A 71-residue minibinder against a hemerythrin-like protein

The binder covers a largely hydrophobic patch on a putative hemerythrin-like protein from Betaproteobacteria. Several helices form the patch, and loops near the two ends of the target chain border it.

Target sequence: MEWKDEYSMGILEIDNQHRLLLRSITVIEESIRLNQGWSNTHFAILELIQLARMHFSFEEALMRMFAYPLMDTHQDEHQRFFTRLDGIERQSLRKSAEAEMIEFLKNWLTRHILGSDRDYAKHIFSGAQVVRHNPANPD

Starting binder: NRERERERRRLLRMIGILEKELDELIEELRRLREAADGDDEESMREIRDTINKIVAVRGKINQLESQIEAL

The two are predicted to dock like this:
């Protein structure tokens, strides 16, 4: 998958992480297209999962820092990604599962970036107050 | 052991420095927003740049926290 300028949220660290995720999908797609074997494809999927967990954790930290009001909904979307991916991977014995996985990854990531991610970015740039949790004063 | 403990202390010191930098950037963002009070292009650019610095420092702290967890 190629990066498009419309994917930019104006937050450099997030844009960089999105670029890595798009590249990781390409690695999986190439593993399948070049018939590199199930072991190589499985390893590429595990690497994408690790990148996604780190990325979603960072997004959630930013949403907490800026008190994004729809954070719970956004977290649910992140959790559903892993549930859907796990379901597709468990069906890997079917020939169509590889095509379904790539289509899911491409469509999910694109829709998420252009939708839910833009919403929290708009919140951050709109004058959102930065919230610091102070352990000595936990309110 | 002693080597892991020294590395943990080093990483915590680095996080402390970055947390102070983060606090300064958060205060700077507050001041920039109070001063802007409008759509001035230079003011909006300064606000965007400061937000990106805040996010970058948060990211550095997260990376160091991950390194501590791996010790």
């Amino acid at each position: 998958m190629e990066w498009k300028d419309e994917y930019s949220m104006g937050i450099l660290e997030i844009d960089n992480q999105h670029r890595l995720l798009l590249r990781s999908i390409t690695v999986i797609e190439e593993s399948i297209r070049l018939n590199q074997g199930w072991s190589n494809t499985h390893f590429a999927i595990l690497e994408l999962i690790q990148l996604a967990r780190m990325h979603f954790s960072f997004e959630e930290a930013l949403m907490r820092m800026f008190a994004y009001p729809l954070m719970d909904t956004h977290q649910d979307e992140h959790q559903r990604f892993f549930t859907r991916l796990d379901g597709i991977e468990r069906q890997s014995l079917r020939k169509s599962a590889e095509a379904e996985m790539i289509e899911f990854l491409k469509n999910w990531l694109t829709r998420h970036i252009l939708g839910s991610d833009r919403d929290y970015a708009k919140h951050i740039f709109s004058g959102a107050q930065v919230v610091r949790h102070n352990p000595a004063n936990p309110d | 052991n002693r080597e892991r403990e020294r590395e943990r202390r080093r990483l915590l010191r680095m996080i402390g420095i970055l947390e102070k930098e983060l606090d300064e950037l958060i205060e700077e963002l507050r001041r920039l927003r109070e001063a802007a009070d409008g759509d001035d292009e230079e003011s909006m650019r300064e606000i965007r740049d400061t937000i990106n610095k805040i996010v970058a420092v948060r990211g550095k702290i997260n990376q160091l926290e991950s390194q501590i967890e791996a010790l």

Binder positions 12 to 34 lie in helix 1, and positions 48 to 63 in helix 2. Mutations are always in the binder, and target residues are labelled as such. Each step is made on, and compared with, the baseline, the best design so far. All structures and effects on binding are computed estimates, untested by experiment.

Step 1 is I51A+A56G+R58N, all in helix 2. I51 rests on target I124 and F125, A56 grazes target E13, and R58 lies across target F58, L62 and M65. Introducing these mutations greatly decreases predicted affinity. The model cannot place the variant reliably. Shortening two contact residues probably removes buried surface, and glycine may loosen the helix.

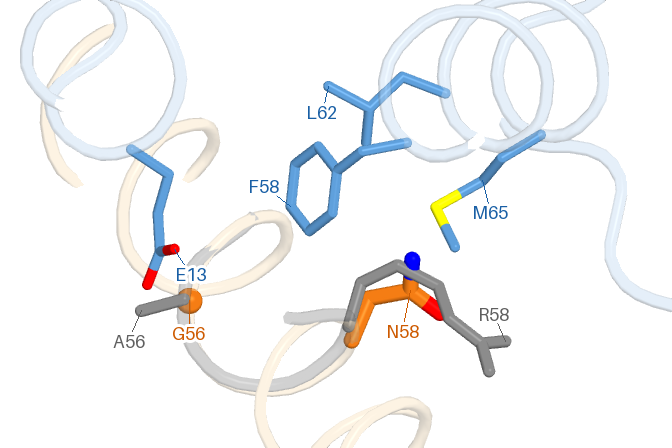
R58N and A56G near target E13, F58, L62 and M65, with old side chains gray, new ones orange and target residues blue. The close-ups each come from a single predicted structure, whose polar contacts are dashed; some don't hold up in repeat predictions, and the text doesn't count them.

Step 2 is I54L+R58L. I54 only brushes target M65 and F66, while R58 covers target F58, L62 and M65. The computed result is tighter binding, and this becomes the baseline. L54 settles against target F66, and L58 keeps the arginine's partners. Leucine plausibly suits this greasy surface because it covers it without bringing a charge along.

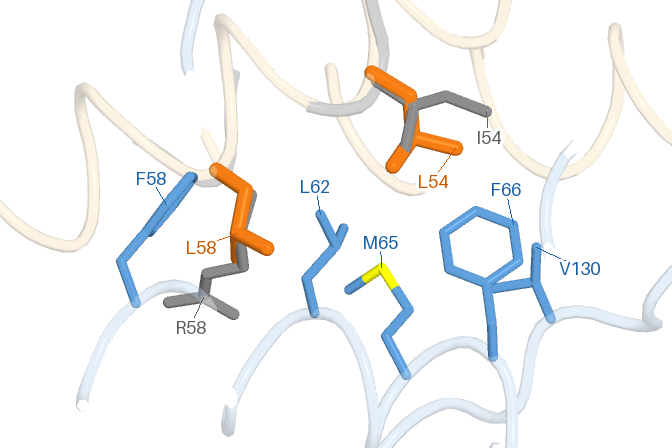
R58L and I54L beside target F58, L62, M65 and F66.

Step 3 is R33E+L58W. R33 hydrogen-bonds to the backbone of target I124 and A128, and L58 sits on target F58, L62 and M65. The prediction is reduced binding. E33 touches target G127 but cannot donate hydrogen bonds. W58 trades target L62 for A61, and binder L54 and N62 lose contacts, suggesting that the large ring props the helix away.

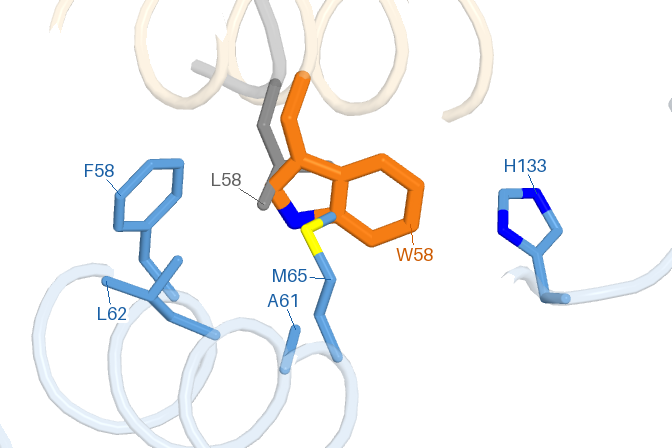
L58W with target F58, A61, L62 and M65.

Step 4 is R48L+I51F+V55E. R48 leans on target F125, I51 on target I124 and F125, and V55 on target I11, E13, F58 and L62. This sequence is predicted to bind far more loosely. No dependable binding arrangement emerges. Glutamate would be poorly placed among hydrophobic residues and next to another acid, and F51 may be too bulky.

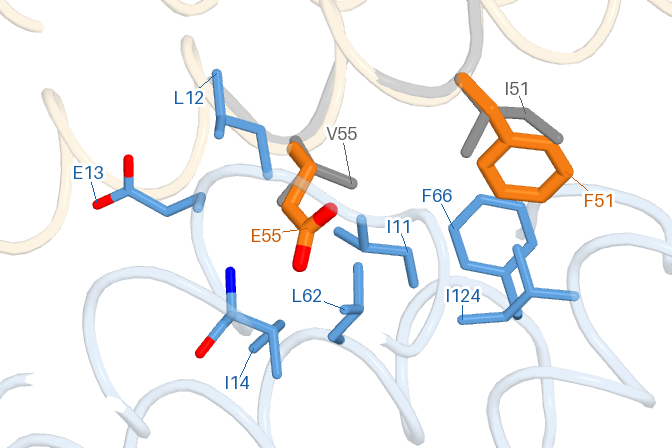
I51F and V55E overlaid on the earlier design's pose, near target I11, E13, L62 and I124.

Step 5 is R33Y+R48W+G59R. R33 bonds to the backbone of target I124 and A128, R48 touches target F125, and G59 skims target E13 and F58. Were the binder to take these on, predicted binding would hardly change, so the baseline stays. Y33 keeps the bond to target I124, W48 adds one to the backbone of target G10, and R59 lies against target E13 and F58. Extra contacts need not bring a net gain.

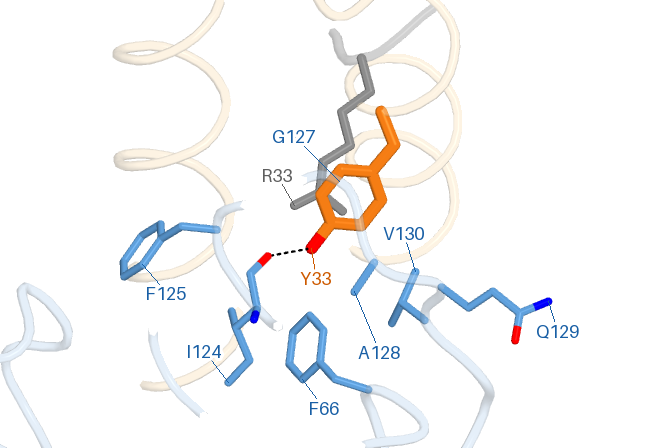
R33Y beside target I124, G127, A128 and V130.

Step 6 is D23R+I26V+N52A. D23 forms a salt bridge with target R132, I26 touches target V130, and N52 hydrogen-bonds to the backbone of target G10 and L12. Introducing the set sharply lowers predicted affinity. V26 keeps its partner, but R23 and A52 lose theirs. The likely costs are a positive charge facing target R132 and the missing asparagine amide, in unknown proportions.

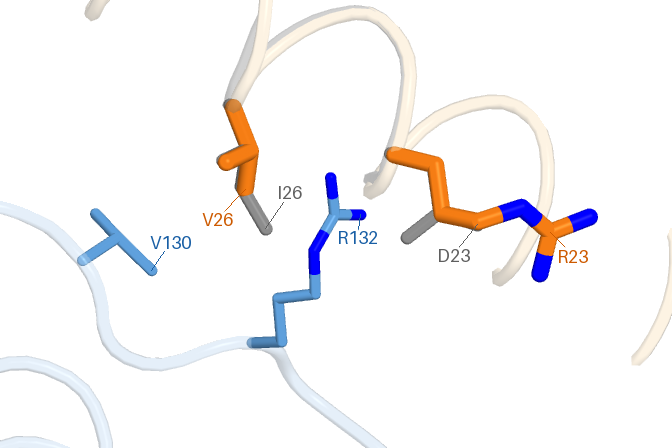
I26V and D23R near target V130 and R132.

Step 7 is E19D+L54I+Q63S. E19 grazes target R132, L54 contacts target F66, and Q63 has no lasting partner. Computed binding is essentially unaltered. D19 gains a salt bridge to target R132, I54 just brushes target M65, and S63 stays free. Undoing I54L so cheaply hints that R58L mattered more in step 2, although the new bridge could mask a loss.

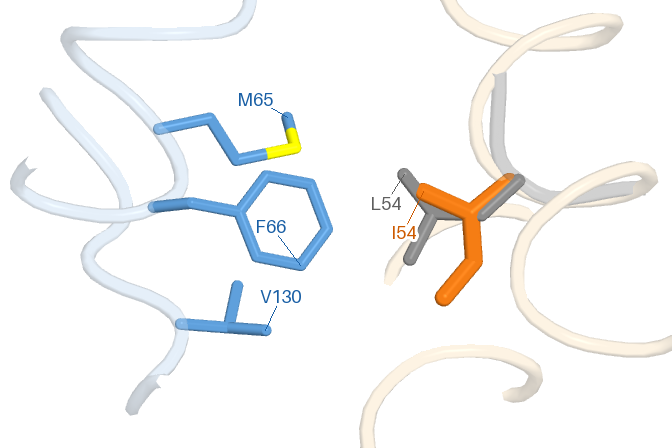
L54I with target M65, F66 and V130.

Step 8 is R30N+V55A+G59F. R30 has no persistent contact, V55 sits among target I11, E13, F58 and L62, and G59 skims target E13 and F58. The prediction is enhanced binding, and all three are carried forward. N30 remains free and A55 makes only light contact, while F59 spreads over target E13, M54 and F58. Binder L58 also reaches target A61, and binder N62 bonds to target S57. The ring probably fills space that glycine left empty, and the smaller alanine may let the helix settle.

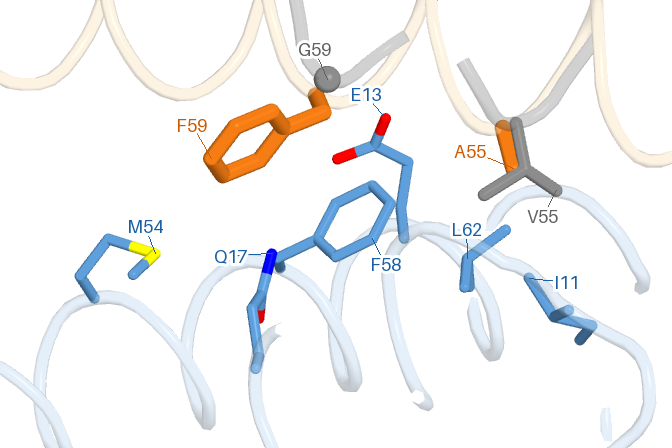
V55A and G59F near target I11, E13, M54, F58 and L62.

Step 9 is I26F+R48L+L54F. I26 touches target V130, R48 target F125, and L54 now target M65. This sequence is predicted to bind much more loosely. All three keep their partners, and F54 adds target F66 and V130. However, binder L22, F59 and N62 lose target M65, M54 and S57, respectively. Two new rings near target V130 may crowd the interface.

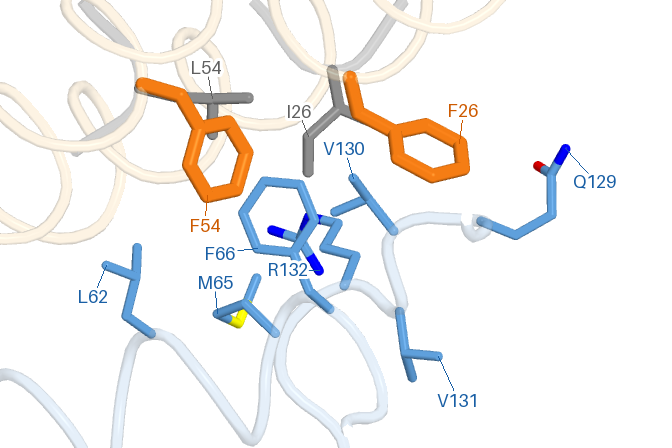
I26F and L54F around target M65, F66 and V130.

Step 10 is R33K+N62E. R33 bonds to the backbone of target I124 and A128, and N62 to target S57. With these mutations, modelled binding would stay about the same, so neither is kept. K33 adds a bond to the backbone of target S126, and binder L29 and N30 engage target F66, Q129 and V130. E62 swaps its hydrogen bond for contact with target A61, so gains and losses may cancel.

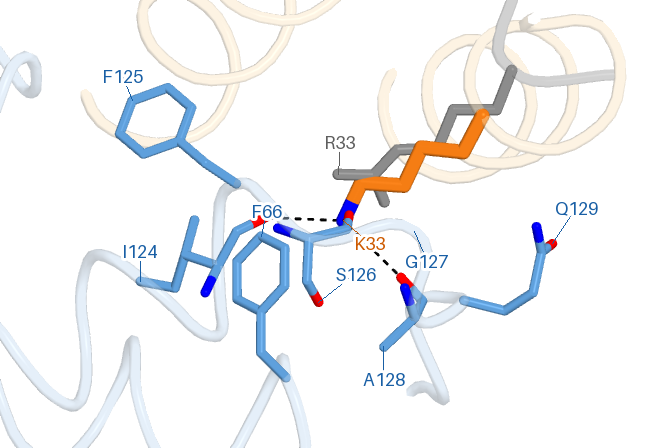
R33K beside target I124, S126, G127 and A128.

Step 11 is D23I+L29M+F59I. D23 pairs with target R132, L29 brushes target F66 and V130, and F59 covers target E13, M54 and F58. Introducing these causes a large drop in predicted affinity. M29 rests on target V130, I23 forms no bridge, and I59 falls short of target M54. The lost charge pair and the smaller footprint at 59 are both plausible causes.

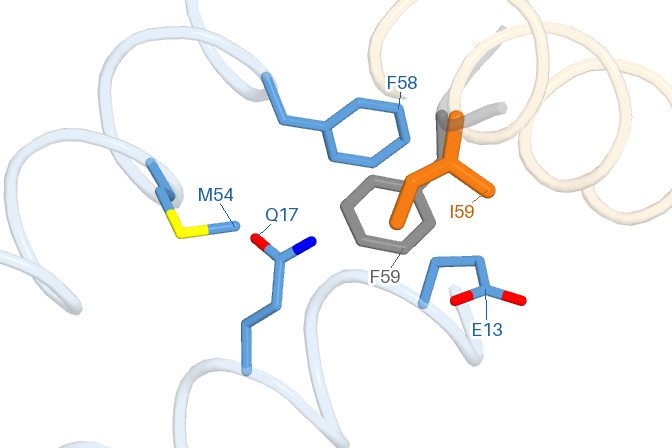
F59I with target E13, M54 and F58.

Step 12 is L54W+L58W+N62Y, along one face of helix 2. L54 touches target M65, L58 target F58, A61, L62 and M65, and N62 target S57. Computed binding is far weaker. The binder shifts: W54 takes target L62, M65 and F66, W58 keeps only target F58 and A61, and Y62 meets target M54 and S57. The rings seem too large for this close-fitting face.

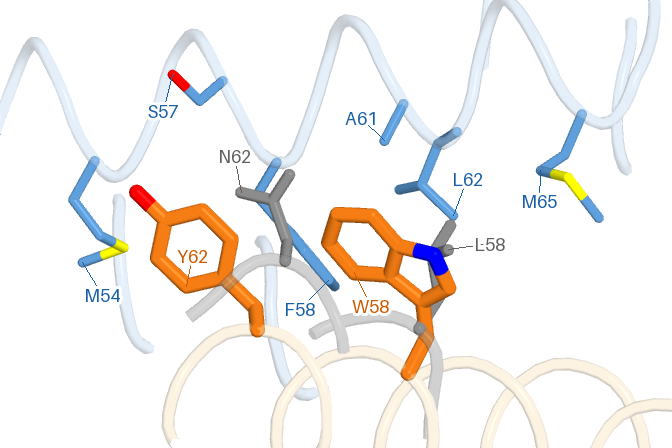
L58W and N62Y near target M54, S57, F58 and A61.

Step 13 is E19S+I26A+R33K, all in helix 1. E19 has no regular partner, I26 touches target V130, and R33 bonds to the backbone of target I124 and A128. The prediction is improved binding, making this the baseline. S19 is free, A26 still touches target V130, and K33, L29 and N30 gain the same contacts as in step 10. Since those brought no net benefit there, the difference may lie in the smaller residues at 19 and 26, or in retaining N62.

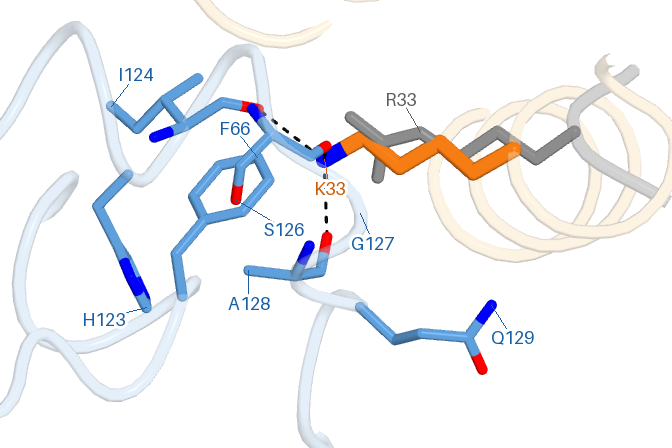
R33K among target I124, S126, G127 and A128.

Step 14 is L12Y+E34K+R48Y. Binder L12 is clear of the target, E34 touches target Q129, and R48 target F125. This sequence is predicted to bind about as tightly as the baseline. Y12 grazes target N137, K34 keeps target Q129, and Y48 contacts target G10 and F125. These positions appear tolerant, even of a charge reversal at 34.

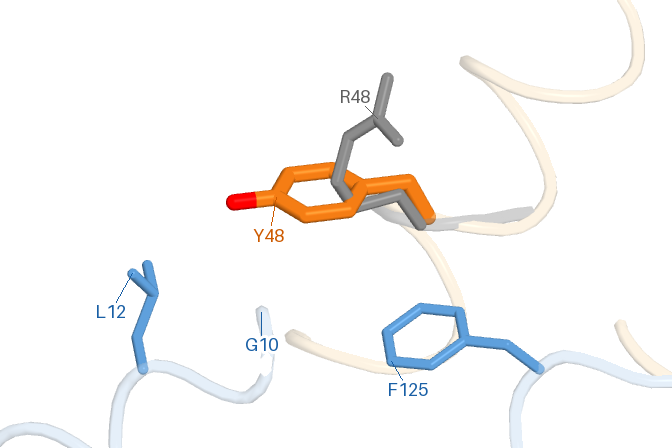
R48Y beside target G10, L12 and F125.

Step 15 is L12I+L29M+K33R. Binder L12 makes no lasting contact, L29 rests on target F66, and K33 bonds to the backbone of target I124, S126 and A128. Were the binder to adopt these, a loss of binding would be expected. I12 stays free, M29 adds target V130, and R33 bonds only to target I124. Binder N30 and L54 lose packing against target V130 and M65, so a disturbed local fit may be responsible.

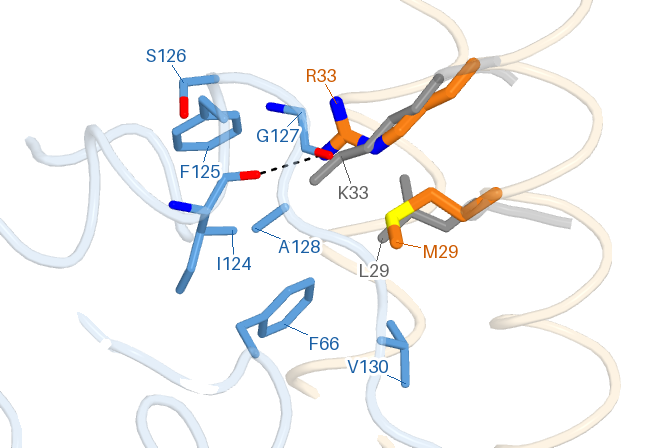
K33R and L29M near target F66, I124, S126, A128 and V130.

Step 16 is E28R+K53R, one mutation in each helix. Neither old residue holds a contact with the target. Introducing the pair leaves predicted affinity about the same. Neither arginine finds a partner, as expected for positions away from the interface.

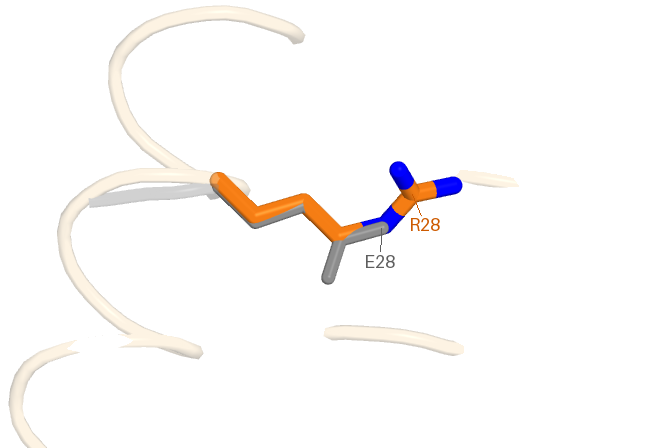
E28R, with no target residue close enough to draw.

Step 17 is N30R+K33W+N62M. N30 hydrogen-bonds to target Q129 and V130, K33 to the backbone of target I124, S126 and A128, and N62 to target S57. Computed binding is roughly unaltered. The bonds disappear and R30 merely grazes target Q129, but W33 lies along target F125, S126 and G127, and M62 covers target S57, F58 and A61. Packing can apparently substitute for these hydrogen bonds.

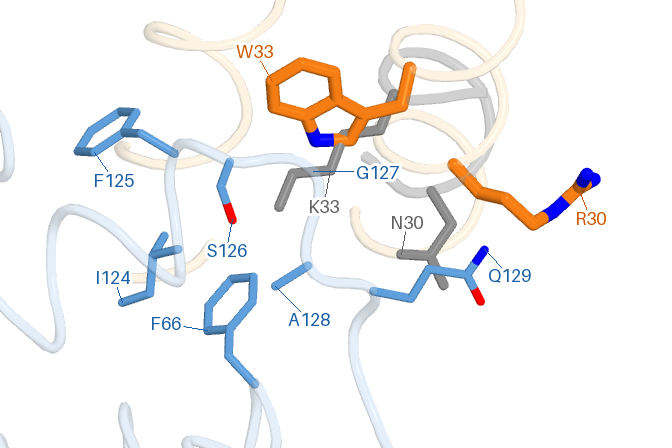
K33W and N30R along target F125, S126, G127 and Q129.

Step 18 is L22I+N30E+F59M. L22 touches target M65, N30 bonds to target Q129 and V130, and F59 covers target E13, M54 and F58. The prediction is reduced binding. I22 keeps its partner, E30 only leans on target Q129, and binder L29 and K33 lose some contacts. M59, like I59 earlier, misses target M54, which suggests that the ring's reach matters.

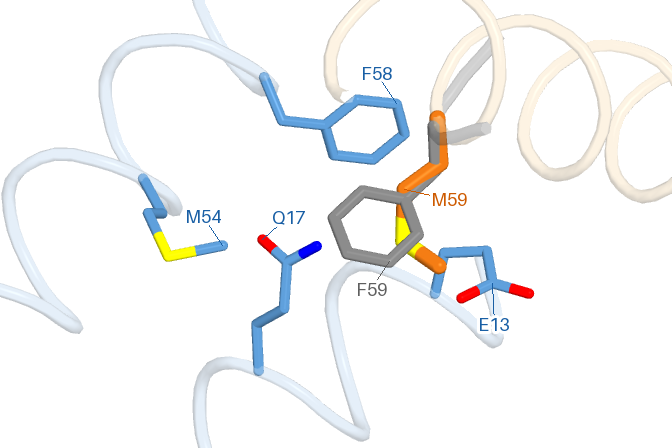
F59M with target E13, M54 and F58.

Step 19 is S19Y+I51G+N52F. S19 is free, I51 rests on target I124 and F125, and N52 bonds to the backbone of target G10 and L12. This sequence is predicted to bind far more loosely. Y19 meets target H133 and F52 touches target G10 and F125, but G51 contacts nothing, the bonds at 52 vanish, and binder F59 loses target M54. Helix 2 has probably lost a hydrophobic anchor and a polar one together.

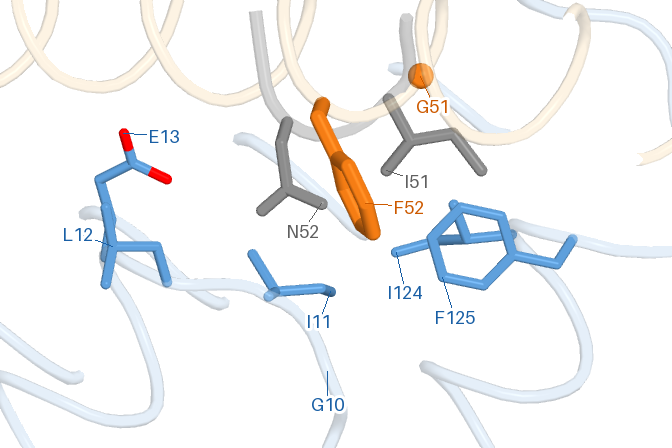
N52F and I51G near target G10, L12, I124 and F125.

The best design is the one from step 13, predicted to bind far better than the start and with a confidently modelled interface. It carries E19S+I26A+R30N+R33K+I54L+V55A+R58L+G59F.

Final binder: NRERERERRRLLRMIGILSKELDELAEELNRLKEAADGDDEESMREIRDTINKLAAVLFKINQLESQIEAL

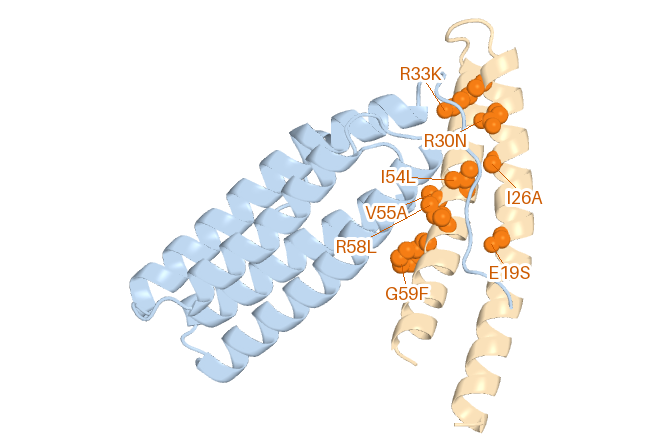
The final complex, with the target pale blue, the binder pale orange and side chains that differ from the start shown as orange spheres.

Because mutations always came in groups, preferences at single positions are inferences. The predictions favor a hydrophobic helix 2 with carefully sized side chains: I51 against target I124 and F125, leucine or isoleucine at 54 by target M65 and F66, alanine at 55, leucine at 58 over target F58, A61, L62 and M65, and phenylalanine at 59 reaching target M54. On helix 1, they favor L22 and L29 against target M65 and F66, and a small residue at 26 by target V130.

Among polar contacts, the predictions favor keeping N52 on the backbone of target G10 and L12, and D23 near target R132. N30, K33 and N62 form useful-looking hydrogen bonds but appear replaceable. The changes to avoid are those found only in designs predicted to bind worse: aromatic rings at 26, 54 or 58, acids at 30, 33 or 55, methionine at 29, leucine at 48, and any tested replacement of D23, I51, N52 or F59.